Side-chain replacements in a minibinder against a DHHA1 domain-containing protein

The target is a DHHA1 domain-containing protein from Eubacteriaceae.

Target sequence: MASLSMYGPGDVESVSNALSNDILNSGVSCELVDTINRTVGQTSICIMVFEKYYMRSSNRASLTVSVIGDNKNVCVDAIGAGGGQGAFFRFSWGAEEDFVAEVEKSLKKFGFR

Starting binder sequence: SLSKEEIYEKVREYALAGDVEELEKVIEENFKPEEVPVLKELIKKGLKHSIISLAKYVLKNVQ

Predicted complex (target, then binder):
């Protein structure tokens, strides 16, 4: 299991759209499998669940990204896990760390720290 | 009454443990009425880390 927590400027909609575009265009088979958008007072939350398939090793990883904030400040929490069933699939070869590293790279471009 | 830090730690503890009954109780007792339905929705979806993230943000942003 791999995780990150990063903090930066912007608004939830803009950050989540830019981040999802980077994740989906990462050059690996990747799919957005669920999304939740809610507003609580002035706080917005966008939760996105991605699955990434690594053809070389037949590995899968899941990534849950929570983008939470207001119109000035956004926190992004991402957690990656090896998903699926069976013994072979549980041997991730660092797939979840790679997934989280892609999120970190994308967020650094957006000025996150 | 519990401090915001204590509320957050209970949410984190119960969410990671999968203790749905205790998690719903701490949410109902300590979060704003408009926050509770969203947190409960995340419980139903099994999004334990997103529950923790939202609780952290909401409790810190009360300032």
């Amino acid at each position: 299991m791999a995780s990150l927590s990063m903090y930066g400027p912007g608004d939830v909609e803009s950050v989540s759209n830019a981040l999802s575009n980077d994740i989906l265009n990462s050059g690996v088979s990747c799919e957005l499998v669920d999304t939740i958008n809610r507003t609580v007072g002035q706080t917005s939350i966008c939760i996105m669940v991605f699955e990434k398939y690594y053809m070389r090793s037949s590995n899968r990883a899941s990534l849950t990204v929570s983008v939470i904030g207001d119109n000035k400040n956004v926190c992004v929490d991402a957690i990656g896990a090896g998903g699926g069933q069976g013994a072979f699939f549980r041997f991730s070869w660092g797939a979840e760390e790679d997934f989280v590293a892609e999120v970190e790279k994308s967020l650094k471009k957006f000025g996150f720290r | 009454s519990l401090s915001k830090e204590e509320i957050y730690e209970k949410v984190r503890e119960y969410a990671l443990a999968g203790d749905v009954e205790e998690l719903e109780k701490v949410i109902e007792e300590n979060f704003k009425p408009e926050e509770v339905p969203v947190l409960k929705e995340l419980i139903k979806k099994g999004l334990k880390h997103s529950i923790i993230s939202l609780a952290k943000y909401v409790l810190k942003n009360v300032q």

All structures and binding changes are computed rather than measured, with each change reflecting how a predictive model rates the variant's interface.

Step 1. E41Q/L42Q/S50T is predicted to weaken binding greatly relative to the starting binder, which remains the parent sequence, the best design so far. The variant has no reliable bound arrangement. In the parent, E41 on helix 3 forms a salt bridge with target R38, while L42 and helix 4's S50 rest against target I47, with S50 also hydrogen-bonding to target S66. The glutamines remove a charge and make a hydrophobic contact polar, and threonine may crowd the serine's site.

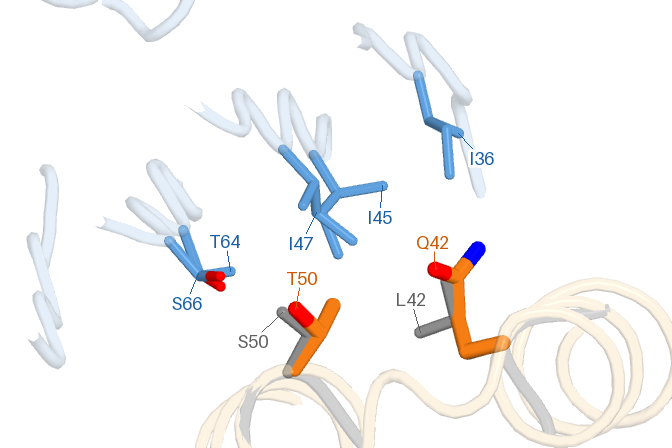
Binder replacements S50T and L42Q laid onto the parent's pose near target I47 and S66, with old side chains gray, new ones orange and target residues blue. Here and below, any dashes link polar atoms that lie close in one sampled model; the text counts only contacts that most of the models share.

Step 2. With V38D/E41D/H49V, predicted binding is sharply reduced, and the model cannot place the binder with confidence. The parent's V38, on helix 3, touches target R38 and V40, and its H49, on helix 4, touches target I79. Aspartate puts charge into a nonpolar contact at position 38 and may be too short at 41 to reach target R38, though their separate effects are unknown.

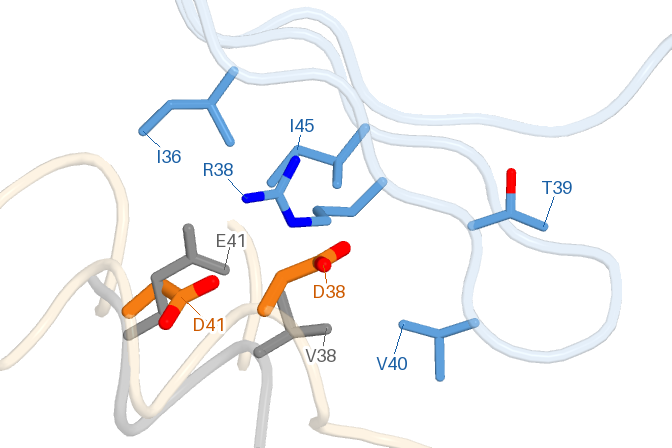
Binder V38D and E41D laid onto the parent's pose beside target R38 and V40.

Step 3. V38A/K56R scores far below the parent sequence and yields no dependable complex. Alanine offers less surface to target R38 and V40. Arginine keeps the charge with which K56, on helix 4, pairs with target D77, but changes its shape and reach. Either replacement could be responsible.

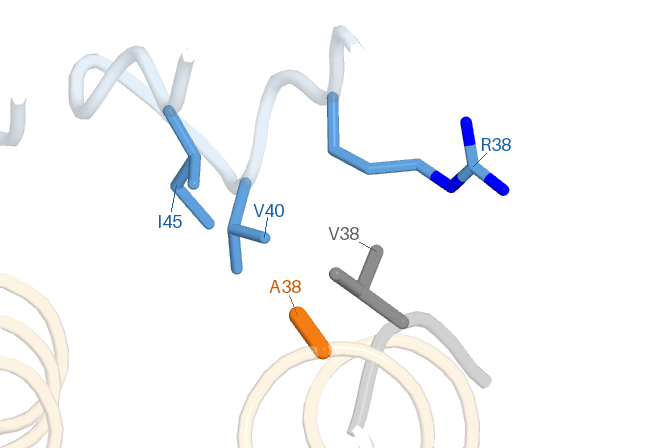
Binder V38A near target R38, V40 and I45.

Step 4. E34V/Y57L is expected to be a much weaker binder, with an uncertain docking position. In the parent, E34 on helix 3 only grazes target V40, whereas Y57 on helix 4 lies across target T43, I68 and G69. Losing that broad aromatic ring seems the likelier cause.

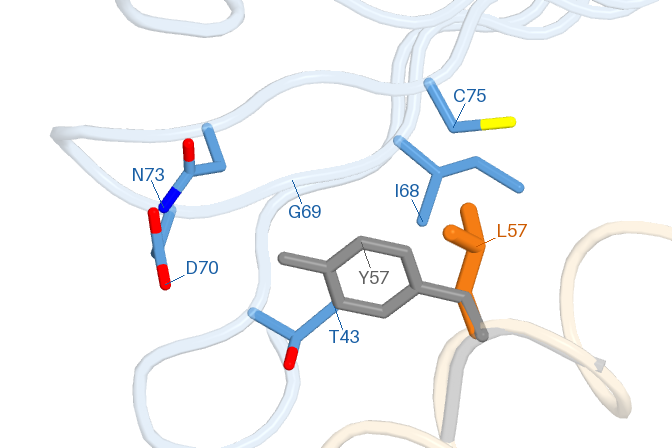
Binder Y57L laid onto the parent's pose near target T43, I68 and G69.

Step 5. L47Y/S53T/L54N is predicted to weaken binding severely, leaving no well-defined pose. The parent's L47 sits in a loop, just brushing target I36, I47 and V49. On helix 4, S53 hydrogen-bonds to target D77 and L54 nestles against target I45 and I68. A polar asparagine is a plausible mismatch for these isoleucines, although the added bulk at positions 47 and 53 may also count.

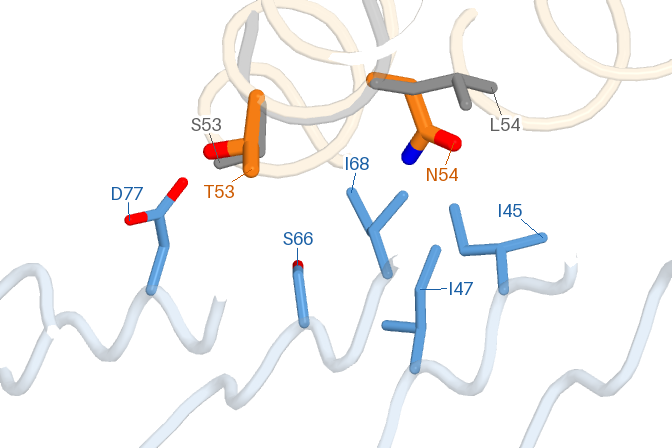
Binder L54N and S53T laid onto the parent's pose near target I45, I68 and D77.

Step 6. E35I/K56W is predicted to strengthen binding greatly and becomes the parent sequence. On helix 3, I35 keeps the glutamate's contact with target V40, now pairing two nonpolar side chains. W56 gives up the salt bridge to target D77 and finds no steady partner, which suggests, without proving, that the gain comes from position 35. Elsewhere, binder K45 gains a salt bridge to target D34 and Y57 reaches target C75, while V38 loses target V40.

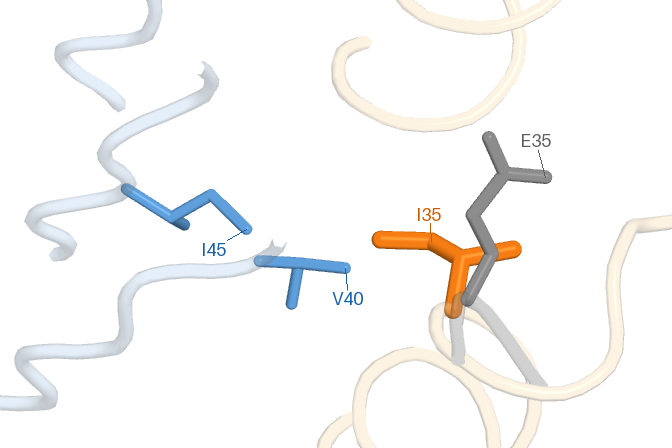
Binder E35I beside target V40 and I45.

Step 7. E24I/L42I scores far below the new parent. Position 24, on helix 2, has no lasting target contact with either side chain. I42 still meets target I47, and binder H49 even adds target M1, so the contacts do not explain the drop. Isoleucine's branching close to the backbone may suit these helices less well.

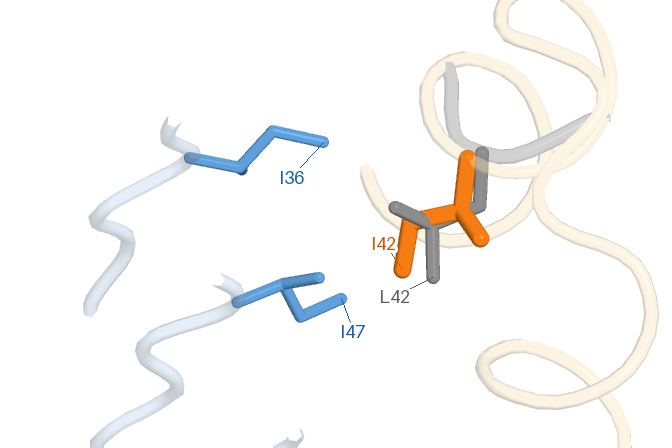
Binder L42I near target I36 and I47.

Step 8. For K45E/L47I/S50G, predicted binding is greatly reduced, and no convincing complex emerges. The parent's K45, on helix 3, pairs with target D34 and leans on target I36, so glutamate would bring like charges together. Glycine removes the hydroxyl that S50 offers target S66 and may loosen helix 4. The loop replacement alters only glancing contacts.

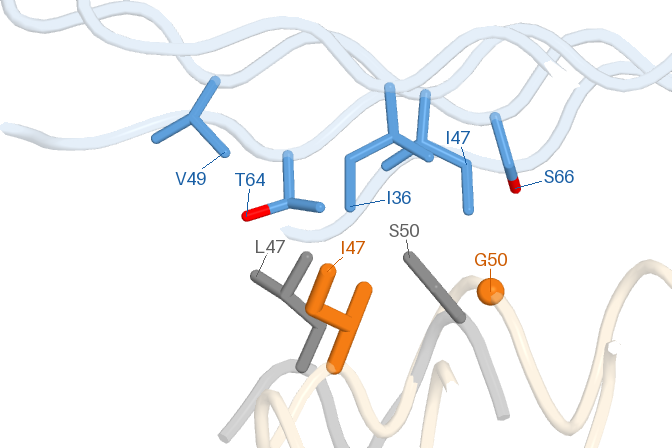
Binder L47I and S50G near target I36, I47, V49, T64 and S66.

Step 9. E21K/E24I is expected to be a far weaker binder, and its placement on the target is unresolved. Neither of these helix 2 glutamates steadily touches the target in the parent, so no direct contact accounts for the result. E24I also appears in step 7, hinting at an effect on the binder's own fold or surface charge.

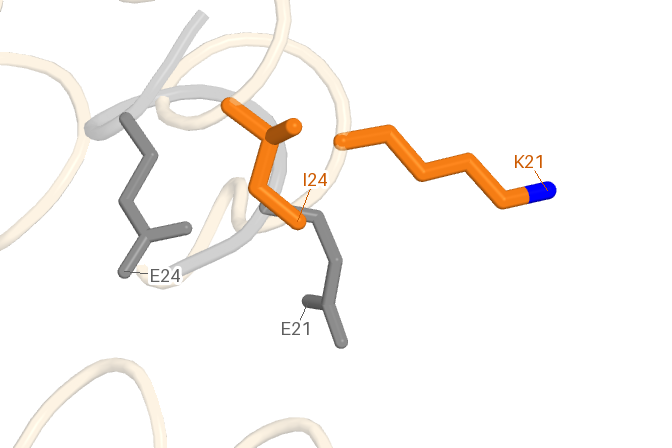
Binder E24I and E21K laid onto the parent's pose, with no target residue close enough to be drawn.

Step 10. With V20N/I35F/W56K, predicted binding is improved, and all three replacements pass into the parent sequence. The larger ring of F35 keeps target V40 and extends to target T43, while the restored K56 again forms a salt bridge with target D77. Position 20, on helix 2, stays clear of the target. Binder V38 also gains target I45, and H49 gains target M1. Both the ring and the ion pair plausibly help, but neither is tested alone.

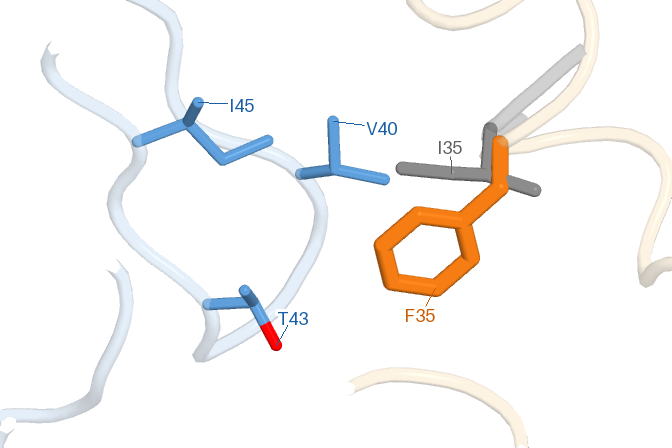
Binder I35F near target V40, T43 and I45.

Step 11. L42Y/L47P/V62L is predicted to weaken binding drastically and gives no trustworthy pose. Tyrosine may be too large for the place where L42 meets target I47, and proline restricts the backbone of the loop preceding helix 4. The parent's V62, near the C-terminus, makes only a faint contact with target T43.

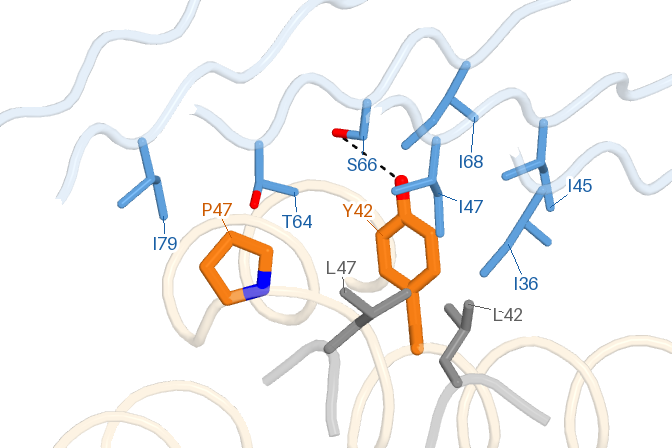
Binder L42Y and L47P near target I36, I45 and I47.

Step 12. E34Y/F35T/S53R scores well below the parent, a large drop that leaves the binding mode undetermined. The parent's E34 and F35 both rest on target V40, and threonine removes the ring that also covers target T43. Arginine could in principle pair with target D77, but may not fit where the small S53 hydrogen-bonds to it.

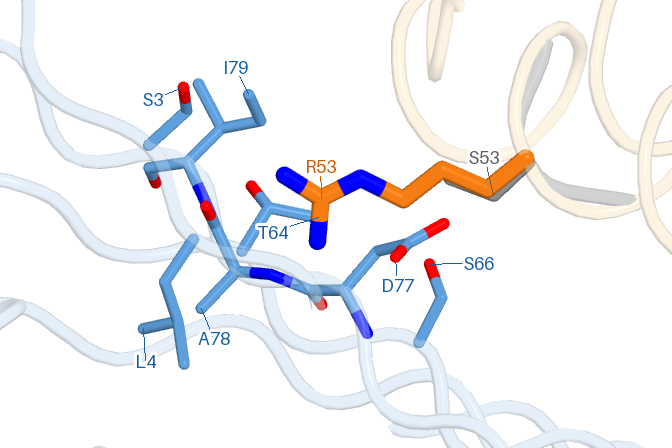
Binder S53R laid onto the parent's pose near target S66, D77 and I79.

Step 13. F35E/Y57F is expected to be a much weaker binder. E35 retains target V40 but loses target T43. F57, lacking the hydroxyl, keeps target T43, I68 and G69 and trades target C75 for D70. Binder V38 shifts from target I45 to V40, and K45 loses its salt bridge to target D34. This partly reverses steps 6 and 10, consistent with a preference for a hydrophobic residue at position 35, though Y57F may contribute.

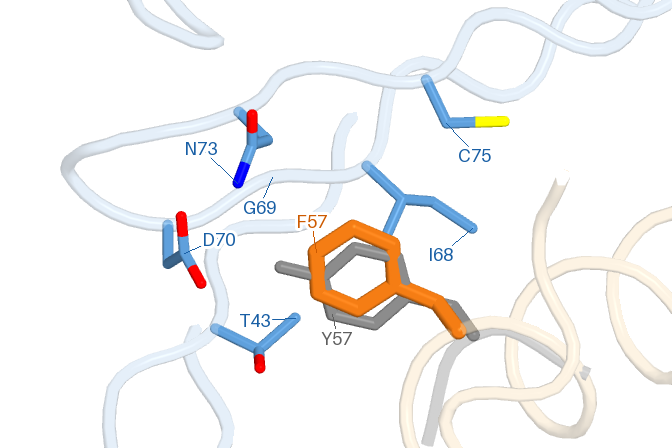
Binder Y57F near target T43, I68, G69, D70 and C75.

Step 14. K45L/H49F/L54V leaves predicted binding essentially unchanged, and the parent is retained. L45 still touches target I36 but cannot pair with target D34. F49 keeps target M1 and I79, V54 keeps target I45 and I68, and binder V38 regains target V40. These sites appear to accept nonpolar alternatives, with the salt bridge either dispensable or offset by the other changes.

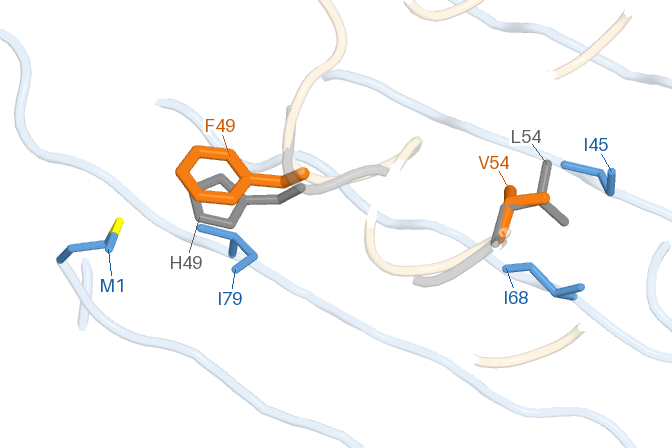
Binder H49F and L54V near target M1, I45, I68 and I79.

Step 15. Predicted binding is reduced by F35L/K56E. Leucine holds target V40 but falls short of target T43, and binder V38 loses target I45. E56 has no steady contact and carries the same charge as target D77, the lysine's former partner. Both features gained at these positions in step 10 disappear, so their contributions remain entangled.

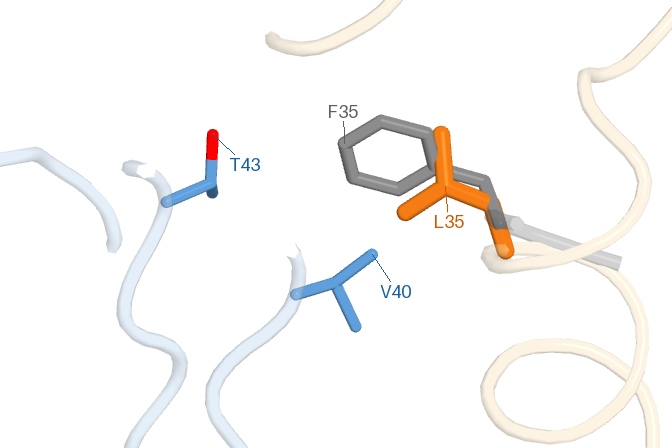
Binder F35L beside target V40 and T43.

Step 16. E34R/L42K/S53A is predicted to weaken binding substantially, with no settled position for the binder. Lysine brings a charge to the hydrophobic contact with target I47, and alanine cannot make the serine's hydrogen bond to target D77. Arginine also reverses the charge beside target V40. Any of these could undermine the interface.

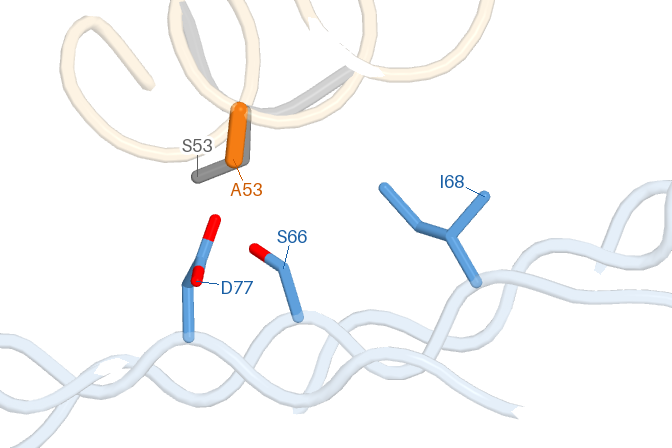
Binder S53A laid onto the parent's pose near target S66, I68 and D77.

Step 17. E34M/V38W/L54M scores far below the parent sequence. M34 stays on target V40, and W38 spreads beyond the valine's partners, target R38 and I45, to target I36, V40 and I47. However, M54 keeps target I45 while losing I68, F35 loses target T43, and the salt bridges from K45 and K56 to target D34 and D77 both break. The bulky indole may wedge the binder away from its other contacts.

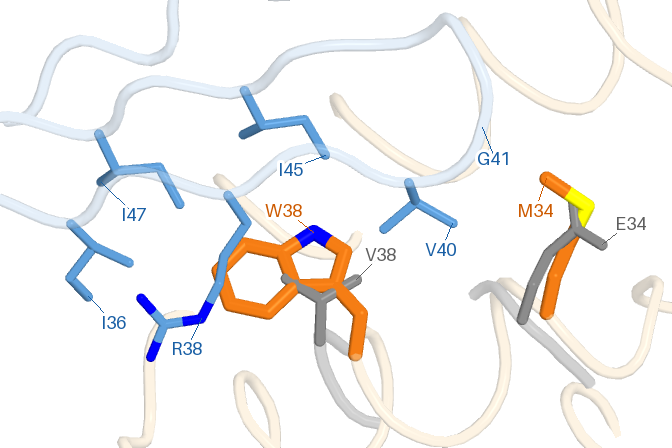
Binder V38W and E34M near target I36, R38, V40, I45 and I47.

The best design overall comes from step 10. It differs from the start by V20N/E35F, has a confidently modelled interface and is expected to be a much stronger binder.

Final binder sequence: SLSKEEIYEKVREYALAGDNEELEKVIEENFKPEFVPVLKELIKKGLKHSIISLAKYVLKNVQ

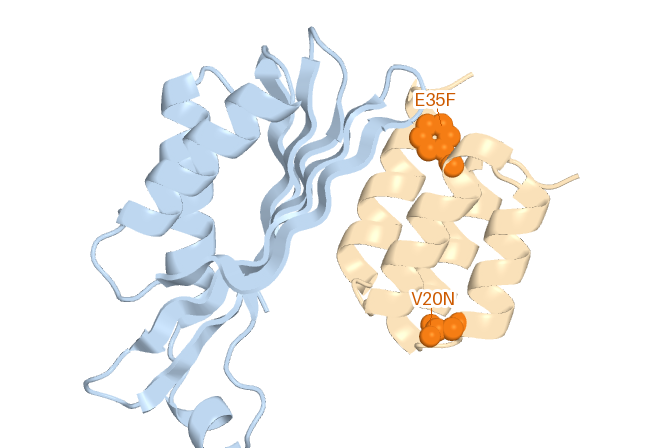
The final complex, with the target pale blue, the binder pale orange and the side chains that differ from the start as orange spheres.

The predictions favor a binder that lays helices 3 and 4 across the target's largely hydrophobic strands. The clearest preference is for a hydrophobic side chain at binder position 35, with phenylalanine covering target V40 and T43 in the best design. Moderately sized aliphatic residues appear to suit the center: V38 against target R38 and I45, L42 against target I47, and leucine or valine at 54 against target I45 and I68. Y57 supplies a ring over target T43, I68, G69 and C75, and histidine or phenylalanine at 49 meets target M1 and I79.

The favored design also keeps small serines at 50 and 53 for hydrogen bonds to target S66 and D77. Its E41, K45 and K56 complement target R38, D34 and D77, respectively, although variants lacking either lysine can still score well. The predictions argue against polar or oversized residues in the hydrophobic center, acidic residues facing the target's aspartates, and assuming that helix 2 can be changed freely. Because every step combines replacements, these preferences for individual positions remain inferences.